# Mutating an antibody Fv against a DUF222 protein

The target was a DUF222 domain-containing protein from Actinomycetes.

Target sequence: MTRFGDRDRSLEELERDCWPAPLGVETRLMATARELRRKPLGGLTVEDMRLLIGQDVGLAHLLPLAVEVLRSDPLAKGDMYEGDLLSAVLTRSAEVWGESPELRREVRLIVSELAEVPPALKRQVEGFLAL

Starting Fv, numbered sequentially along each chain: VH: QVQLQESGPGLVKPSQTLSLTCSFSGFPPLKNDAFIGWIRQPSGKGLEWLAHINDEDIKYYNPSLKSRLTISKDTSKNQVSLKITSVTAADTAVYFCAHLNIFKRNFDYWGQGTLVTVSS VL: DIQMTQSTSSLSASVGDRVTITCRASQSVSSLLNWYQQKPGKAVKLLIYYASKLKLGVPSRFSGSGSGTDYTLTISSLQQEDFATYFCQQAYSGPLTFGQGTKLEIK

Predicted structure:
């Protein structure tokens, strides 16, 4: 669970994990993720969180932050589409939710209170609720 | 649920080309940088990483085998293929495909493996 | 290339025993060290990554430790289903390399 003081620190600092040099040619996504892991958590944008969460990067620290954003704005948009942060959260594996049952309950509540589910999220919501 | 399944010829004659296919499904959104790799295990021996490829055609080969290996993908079929040319008895092994989590650098999901025997 | 050595190829133990399996790298791998479990005819299973982090769904009796060149996998109280072959793998640099395995057998 992310604490207040942790927002001044990066994932690299919090995880005590400095990624080594790339294996072969580094993709733009890997390079971006590497750069974002060095930013303070409090400086991460919706798009930054969408990108990292979608790749299962930093979930222990980012899922609580994402849920905090989603409580206020369930359809928060990064660079892709309305609700793309929620989509990244909803599509984590059952393994992730088994580790974070309280967050799972919070996300279930957020989804249950949506007035209208955008078409792009319909399958993801159904898949998440079936967990 | 994540599933990977290897398909191969079972038996290959020396000097021929060994061709393998990995079919995969069930990954949560593998939109970018989804890597599939090949690992082999000769009978009673350890595991040897061979190559990996992602959906952007970024490839990396084991340098010791690079001259004989070709990895390729068919994104429309969710398939990754590996070819090994000029095979010998030393290429007899169980061949696995596995998902490489490139960010954590681990093979988090594996197929059950397929045995390939190189014999006259 | 980074060579991974598991000095013990076979280990006999009884249910309930505490078992330690070791792995040594030819150079520091900075805790980028994974452990896998292999049973005949089954898919290989990731147990531990980054030397000490337990993959979700893996029983808490498994733990990993170590740094630099020397790493260990510990099973605190061996269960019947834990008889298998265990491999370490370094993820520090390419080519990605594995130890030769330690087969854990029932005594």
């Amino acid at each position: 669970m992310t604490r207040f003081g942790d927002r001044d620190r990066s994932l690299e600092e919090l995880e005590r994990d400095c990624w080594p040099a790339p294996l072969g040619v580094e993709t733009r996504l890997m390079a971006t993720a590497r750069e974002l892991r060095r930013k303070p958590l409090g400086g991460l944008t919706v798009e930054d969180m969408r990108l990292l969460i979608g790749q299962d990067v930093g979930l222990a620290h980012l899922l609580p932050l994402a849920v905090e954003v989603l409580r206020s704005d369930p359809l928060a948009k990064g660079d892709m589409y309305e609700g793309d942060l929620l989509s990244a959260v909803l599509t984590r594996s059952a393994e992730v939710w088994g580790e974070s049952p309280e967050l799972r309950r919070e996300v279930r509540l957020i989804v249950s209170e949506l007035a209208e589910v955008p078409p792009a999220l319909k399958r993801q919501v159904e898949g998440f609720l079936a967990l | 649920q994540v599933q990977l399944q290897e398909s191969g010829p079972g038996l290959v004659k020396p000097s021929q080309t060994l061709s393998l296919t990995c079919s995969f499904s069930g990954f949560p959104p593998l939109k970018n940088d989804a890597f599939i790799g090949w690992i082999r295990q000769p009978s009673g021996k350890g595991l040897e990483w061979l190559a990996h490829i992602n959906d952007e055609d970024i490839k990396y080969y084991n340098p010791s085998l690079k001259s004989r290996l070709t990895i390729s993908k068919d994104t429309s079929k969710n398939q990754v293929s590996l070819k090994i040319t000029s095979v010998t008895a030393a290429d007899t092994a169980v061949y696995f495909c596995a998902h490489l989590n490139i960010f954590k650098r681990n093979f988090d999901y594996w197929g059950q493996g397929t045995l390939v025997t190189v014999s006259s | 290339d980074i060579q991974m050595t598991q000095s013990t190829s076979s280990l006999s133990a009884s249910v309930g025993d505490r078992v330690t399996i070791t792995c040594r790298a030819s150079q520091s791998v900075s805790s980028l060290l994974n452990w896998y479990q292999q049973k005949p005819g089954k898919a290989v299973k990731l147990l531990i990554y980054y030397a000490s982090k337990l993959k979700l769904g893996v029983p808490s009796r498994f733990s990993g430790s170590g740094s630099g060149t020397d790493y260990t996998l510990t099973i605190s109280s061996l269960q019947q289903e834990d008889f298998a072959t265990y491999f370490c793998q370094q993820a520090y640099s390419g080519p990605l390399t594995f130890g030769q395995g330690t087969k854990l057998e029932i005594k």

All structures were predicted, and each effect came from comparing computed interfaces rather than from measurement.

## Trial 1: H:R105G

In CDR-H3, H:Arg105 lay against target Pro20 and Leu23 and hydrogen-bonded to the Ala21 backbone, close to the like charge of Arg34 (H: and L: mark the binder's heavy and light chains; target residues carry no prefix). Glycine here underperformed the starting design in silico. The variant could not be placed reliably, suggesting that arginine's contacts outweighed any repulsion.

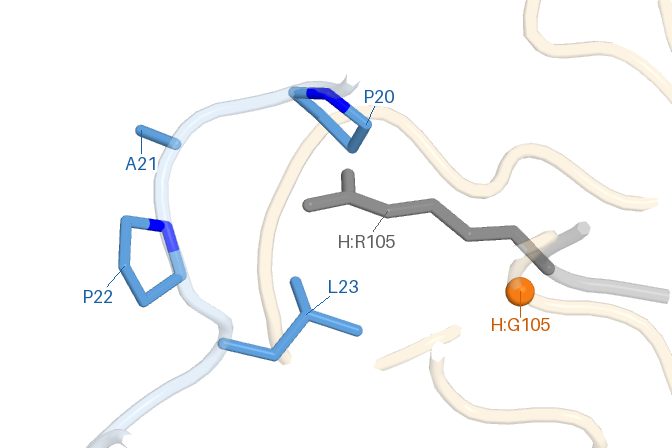
H:R105G, with the old side chain gray, the new residue orange, and target Pro20, Ala21, Pro22 and Leu23 blue. These views use one predicted model apiece and draw its polar contacts as dashes; some don't hold up in repeat predictions, and the text doesn't count them.

## Trial 2: H:F35M

Methionine replaced H:Phe35, a CDR-H1 residue that only grazed Met30. The calculation disfavored the mutation and gave no dependable pose. So slight a contact hardly explains this, although the ring may have supported the neighboring loops.

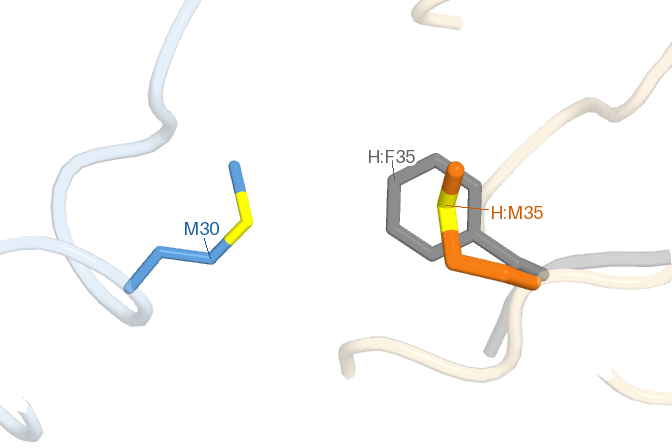
H:F35M beside target Met30.

## Trial 3: H:P28G

H:Pro28, also in CDR-H1, made marginal contact with Thr91. Glycine was predicted to be advantageous, and this variant became the parent for subsequent mutations. The glycine had no persistent partner, but H:Phe103 gained Leu29, while H:Arg105 lost Pro20 and L:Leu56 lost its backbone hydrogen bond to Glu95. A freer backbone may have let the interface resettle.

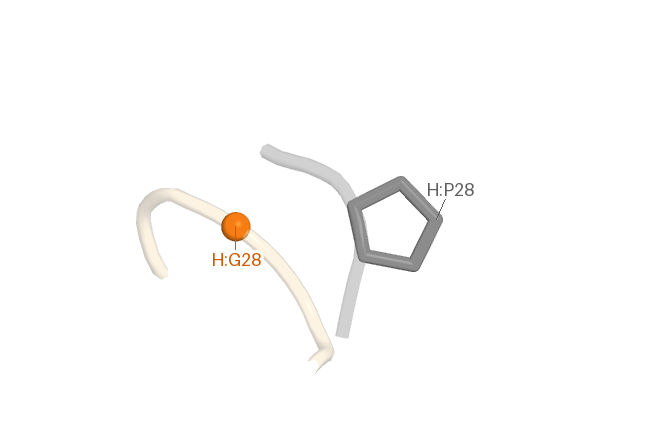
H:P28G, with the old binder superposed on the new pose.

## Trial 4: L:G94F

Phenylalanine was introduced at L:Gly94 in CDR-L3, which scarcely reached Leu23. The variant outperformed the parent in silico and replaced it. The ring packed against Leu23, probably burying hydrophobic surface that glycine left exposed. The pose also shifted: H:Leu30 met Ser87 and Ala88 and made a backbone hydrogen bond to Gln55, while H:Phe35 and H:Ile58 left Thr27 and H:Tyr60 left Leu23.

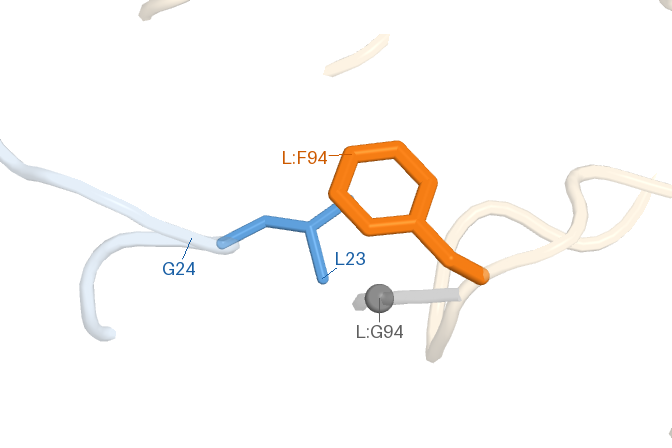
L:G94F with target Leu23 and Gly24.

## Trial 5: H:R105K

H:Arg105, now touching Pro20 and Leu23 and bonded to the Ala21 backbone, was exchanged for lysine. This was predicted to be damaging, so arginine stayed. Lysine kept those interactions and added Pro22, and H:Phe103 gained Gln55, so the contacts do not explain the result. Perhaps the flat guanidinium group fitted this loop better than an amine.

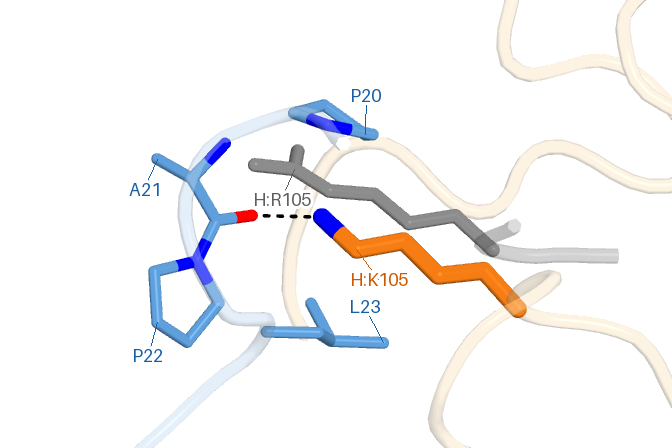
H:R105K against the target loop from Pro20 to Leu23.

## Trial 6: L:A91G

Glycine took the place of L:Ala91, a CDR-L3 residue that just brushed Leu23. The calculation strongly disfavored it, and no convincing pose emerged. Losing the methyl group may have loosened the loop or left a gap beside Leu23.

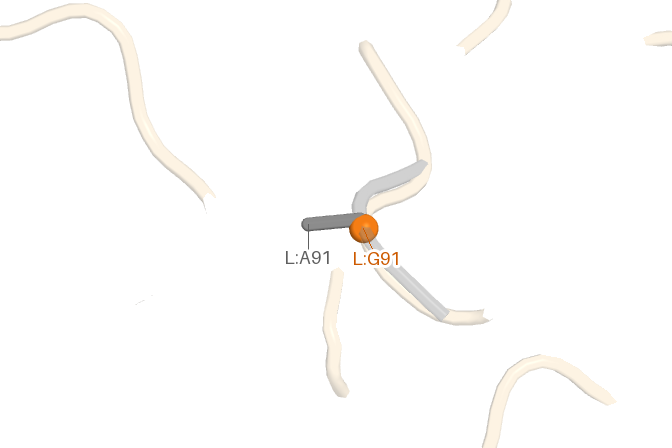
L:A91G, with the variant superposed on the earlier design's pose.

## Trial 7: H:K31Q and L:L56Q

Glutamine replaced both H:Lys31 in CDR-H1, which contacted Gln55 and formed a salt bridge with Asp56, and L:Leu56 in CDR-L2, which rested on Glu99. The pair underperformed badly in silico and was dropped. No reliable complex was predicted. Loss of the charge pair, the leucine packing or both could have been responsible.

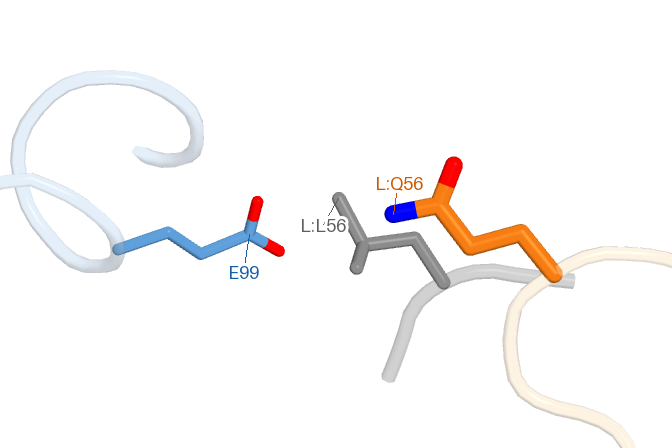
L:L56Q next to target Glu99.

## Trial 8: H:N54D

H:Asn54 in CDR-H2, in glancing contact with Thr27, became aspartate. The mutation was favored by the calculation and carried forward. H:Asp54 packed against Thr27, neighboring H:Asp55 gained packing and a hydrogen bond there, and H:Phe35 engaged Met30, although H:Leu30 released Gln55, Ser87 and Ala88. The benefit plausibly came from seating CDR-H2 around the threonine, whose hydroxyl suits a carboxylate partner.

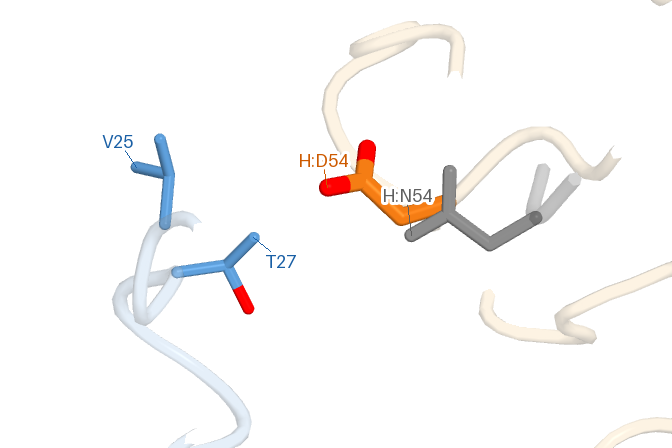
H:N54D with target Val25 and Thr27.

## Trial 9: L:S93A

L:Ser93 in CDR-L3 sat at the fringe of Leu23. Alanine was predicted to be tolerated, without advantage, and the parent was retained. The contact remained marginal, suggesting that the hydroxyl contributed little.

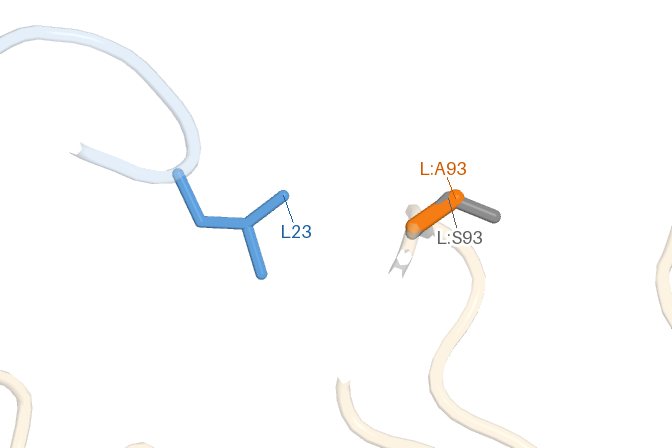
L:S93A near target Leu23.

## Trial 10: L:K53Y

Tyrosine replaced L:Lys53 of CDR-L2, which then only skimmed Asp17. The calculation rated the two about equally, so lysine remained. Tyrosine grazed Arg16 instead, apparently trading one peripheral contact for another.

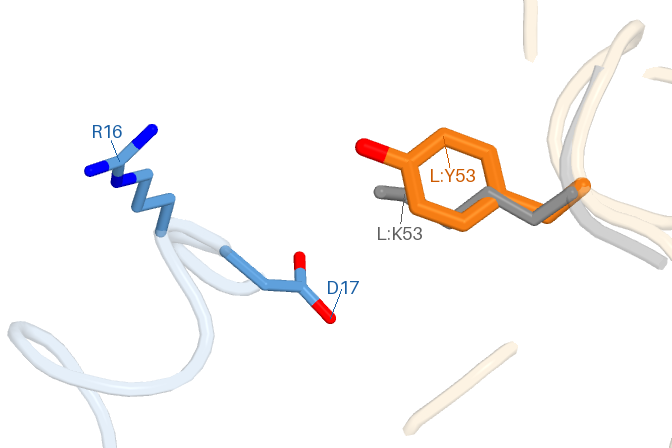
L:K53Y with target Arg16 and Asp17.

## Trial 11: L:L32I and L:Y92V

L:Leu32 in CDR-L1, packed against Pro20, became isoleucine, while L:Tyr92 in CDR-L3, lightly touching Leu23, became valine. Together they were predicted to be advantageous, and both entered the parent. Their own contacts were unchanged, but H:Ile102 gained Leu23 and the framework residue H:Gln1 reached Leu131. The β-branched side chains may have adjusted the fit indirectly, though neither can be credited alone.

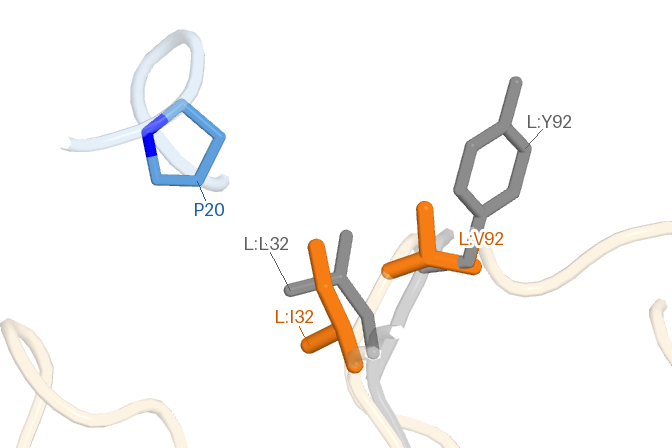
L:L32I and L:Y92V with target Pro20.

## Trial 12: L:Y50F

This mutation removed the hydroxyl of L:Tyr50, a CDR-L2 residue on the edge of Asp17 and Pro20. The variant roughly matched the parent in silico and was not kept. Phenylalanine settled against Pro20, but neither that packing nor the hydroxyl seemed decisive.

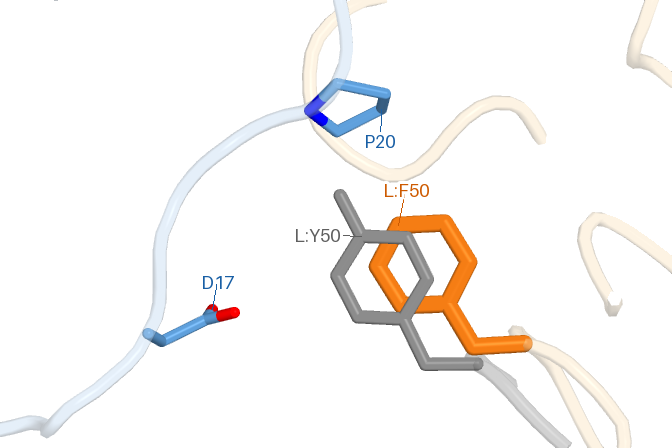
L:Y50F beside target Asp17 and Pro20.

## Trial 13: H:R105D

Aspartate reversed the charge of H:Arg105, which still contacted Pro20, Leu23 and the Ala21 backbone. The mutation was predicted to be severely damaging. Aspartate lost the hydrogen bond and hardly reached Pro20 or Leu23, and the contacts gained in trial 11 disappeared. It was probably too short, and its carboxylate could not donate a hydrogen bond to a backbone carbonyl.

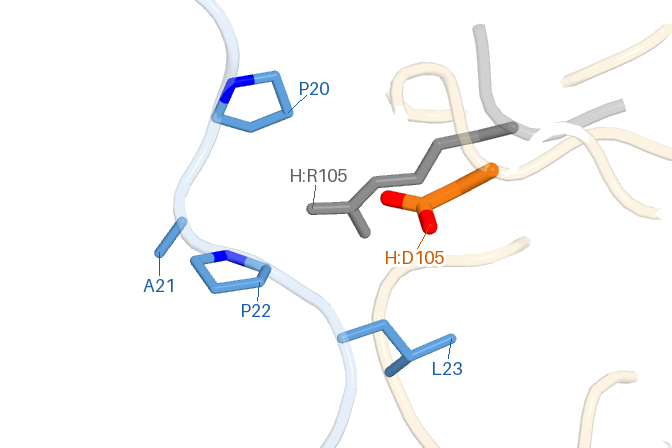
H:R105D with target Pro20, Ala21, Pro22 and Leu23.

## Trial 14: H:D54N and H:D55S

H:Asp54, by now only brushing Thr27, reverted to asparagine, and serine replaced H:Asp55, which hydrogen-bonded to Thr27 and packed against it and Leu29. The calculation heavily disfavored the pair, and both aspartates stayed. Asparagine remained marginal, serine made no lasting contact, H:Pro29 lost Arg50 and Ser87, and H:Gln1 lost Leu131. Losing the Thr27 bond probably mattered, but the reversion also undid a favored mutation.

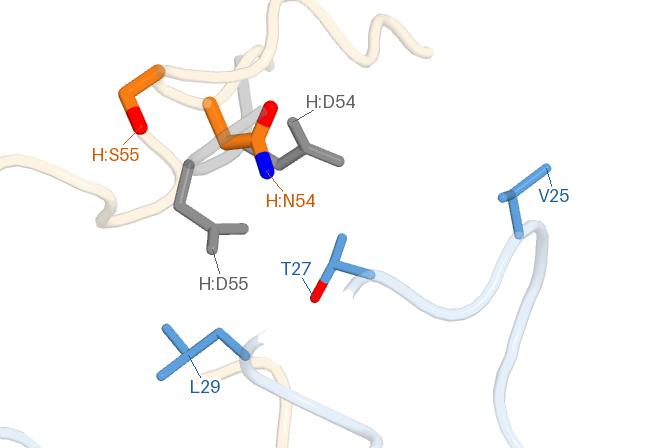
H:D54N and H:D55S with target Val25, Thr27 and Leu29.

## Trial 15: H:F103S

Serine replaced H:Phe103, whose ring projected from CDR-H3 among Trp19, Met30, Ala33, Gln55 and Val57. In silico, the variant underperformed by a wide margin. Serine retained only Trp19, and H:Gln1 lost Leu131. A small polar side chain presumably left this largely hydrophobic pocket unfilled.

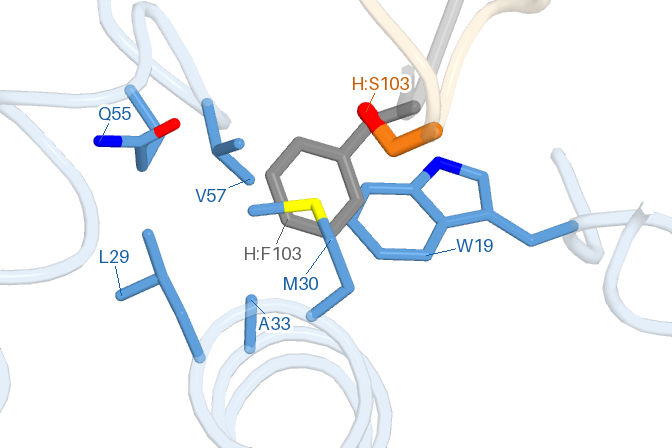
H:F103S among target Trp19, Leu29, Met30, Ala33, Gln55 and Val57.

## Trial 16: L:A91L

L:Ala91, still at the margin of Leu23, was enlarged to leucine. The calculation favored this variant, which became the parent. Leucine packed against Leu23, H:Phe103 picked up Leu29, and H:Lys104 hydrogen-bonded to the Asp56 backbone, while H:Gln1 left Leu131. Taken with the glycine result, this suggested a space that rewarded nonpolar bulk.

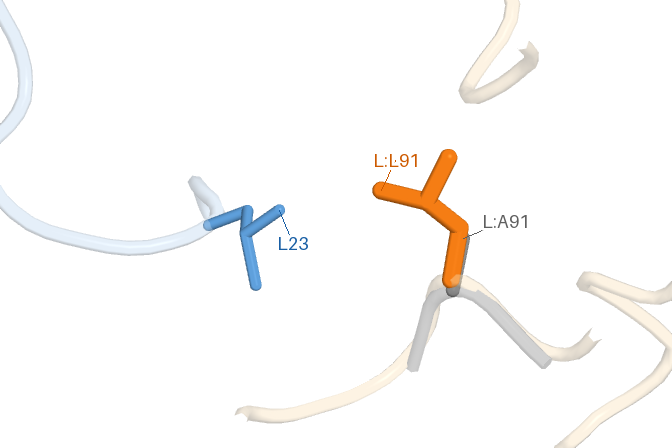
L:A91L beside target Leu23.

## Trial 17: H:R105Q and L:F94L

Glutamine replaced H:Arg105 and leucine replaced L:Phe94; both old residues lay against Leu23, and the arginine also bonded to the Ala21 backbone. The combination was predicted to be highly damaging and was discarded. Leucine kept Leu23, whereas glutamine lost the bond and only skirted Pro20, Ala21 and Leu23. Elsewhere, Met80 passed from H:Leu30 to H:Pro29, H:Asp54 regained Thr27, and H:Phe103 lost Leu29. Earlier trials made the missing arginine a likely cause, although the two effects were not separated.

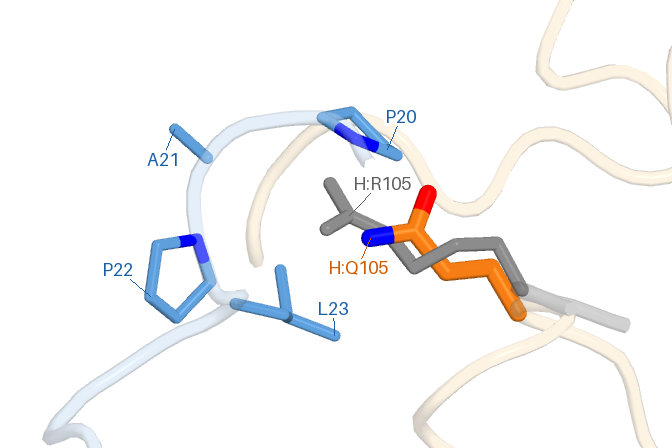
H:R105Q alongside target Pro20 through Leu23.

## The best design and what the target wants

The best design came from trial 16 and carried H:P28G, H:N54D, L:L32I, L:A91L, L:Y92V and L:G94F. It far outperformed the start in silico, with a confidently predicted interface.

Final Fv: VH: QVQLQESGPGLVKPSQTLSLTCSFSGFGPLKNDAFIGWIRQPSGKGLEWLAHIDDEDIKYYNPSLKSRLTISKDTSKNQVSLKITSVTAADTAVYFCAHLNIFKRNFDYWGQGTLVTVSS VL: DIQMTQSTSSLSASVGDRVTITCRASQSVSSILNWYQQKPGKAVKLLIYYASKLKLGVPSRFSGSGSGTDYTLTISSLQQEDFATYFCQQLVSFPLTFGQGTKLEIK

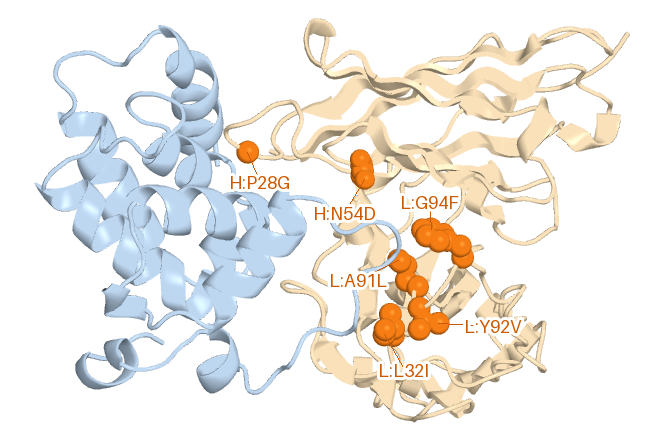
The final complex, with the target pale blue, the binder pale orange, and side chains differing from the start as orange spheres.

The predictions favored hydrophobic cover at two sites. Target Leu23 was surrounded by L:Leu91, L:Phe94 and H:Ile102, while the ring of H:Phe103 filled the pocket lined by Trp19, Leu29, Met30, Ala33 and Val57. Beside these, they favored arginine at H:105, reaching the Ala21 backbone, and aspartates at H:54 and H:55 near Thr27. Glycine at H:28, phenylalanine at H:35 and the L:Ile32 and L:Val92 pair were also preferred, possibly through loop shape.

Positions L:50, L:53 and L:93 tolerated the substitutions tried. The calculations argued against shrinking L:91 to glycine, placing a small polar residue at H:103, changing H:Lys31 and L:Leu56 together to glutamine, or replacing H:Arg105, even with a lysine that preserved its charge.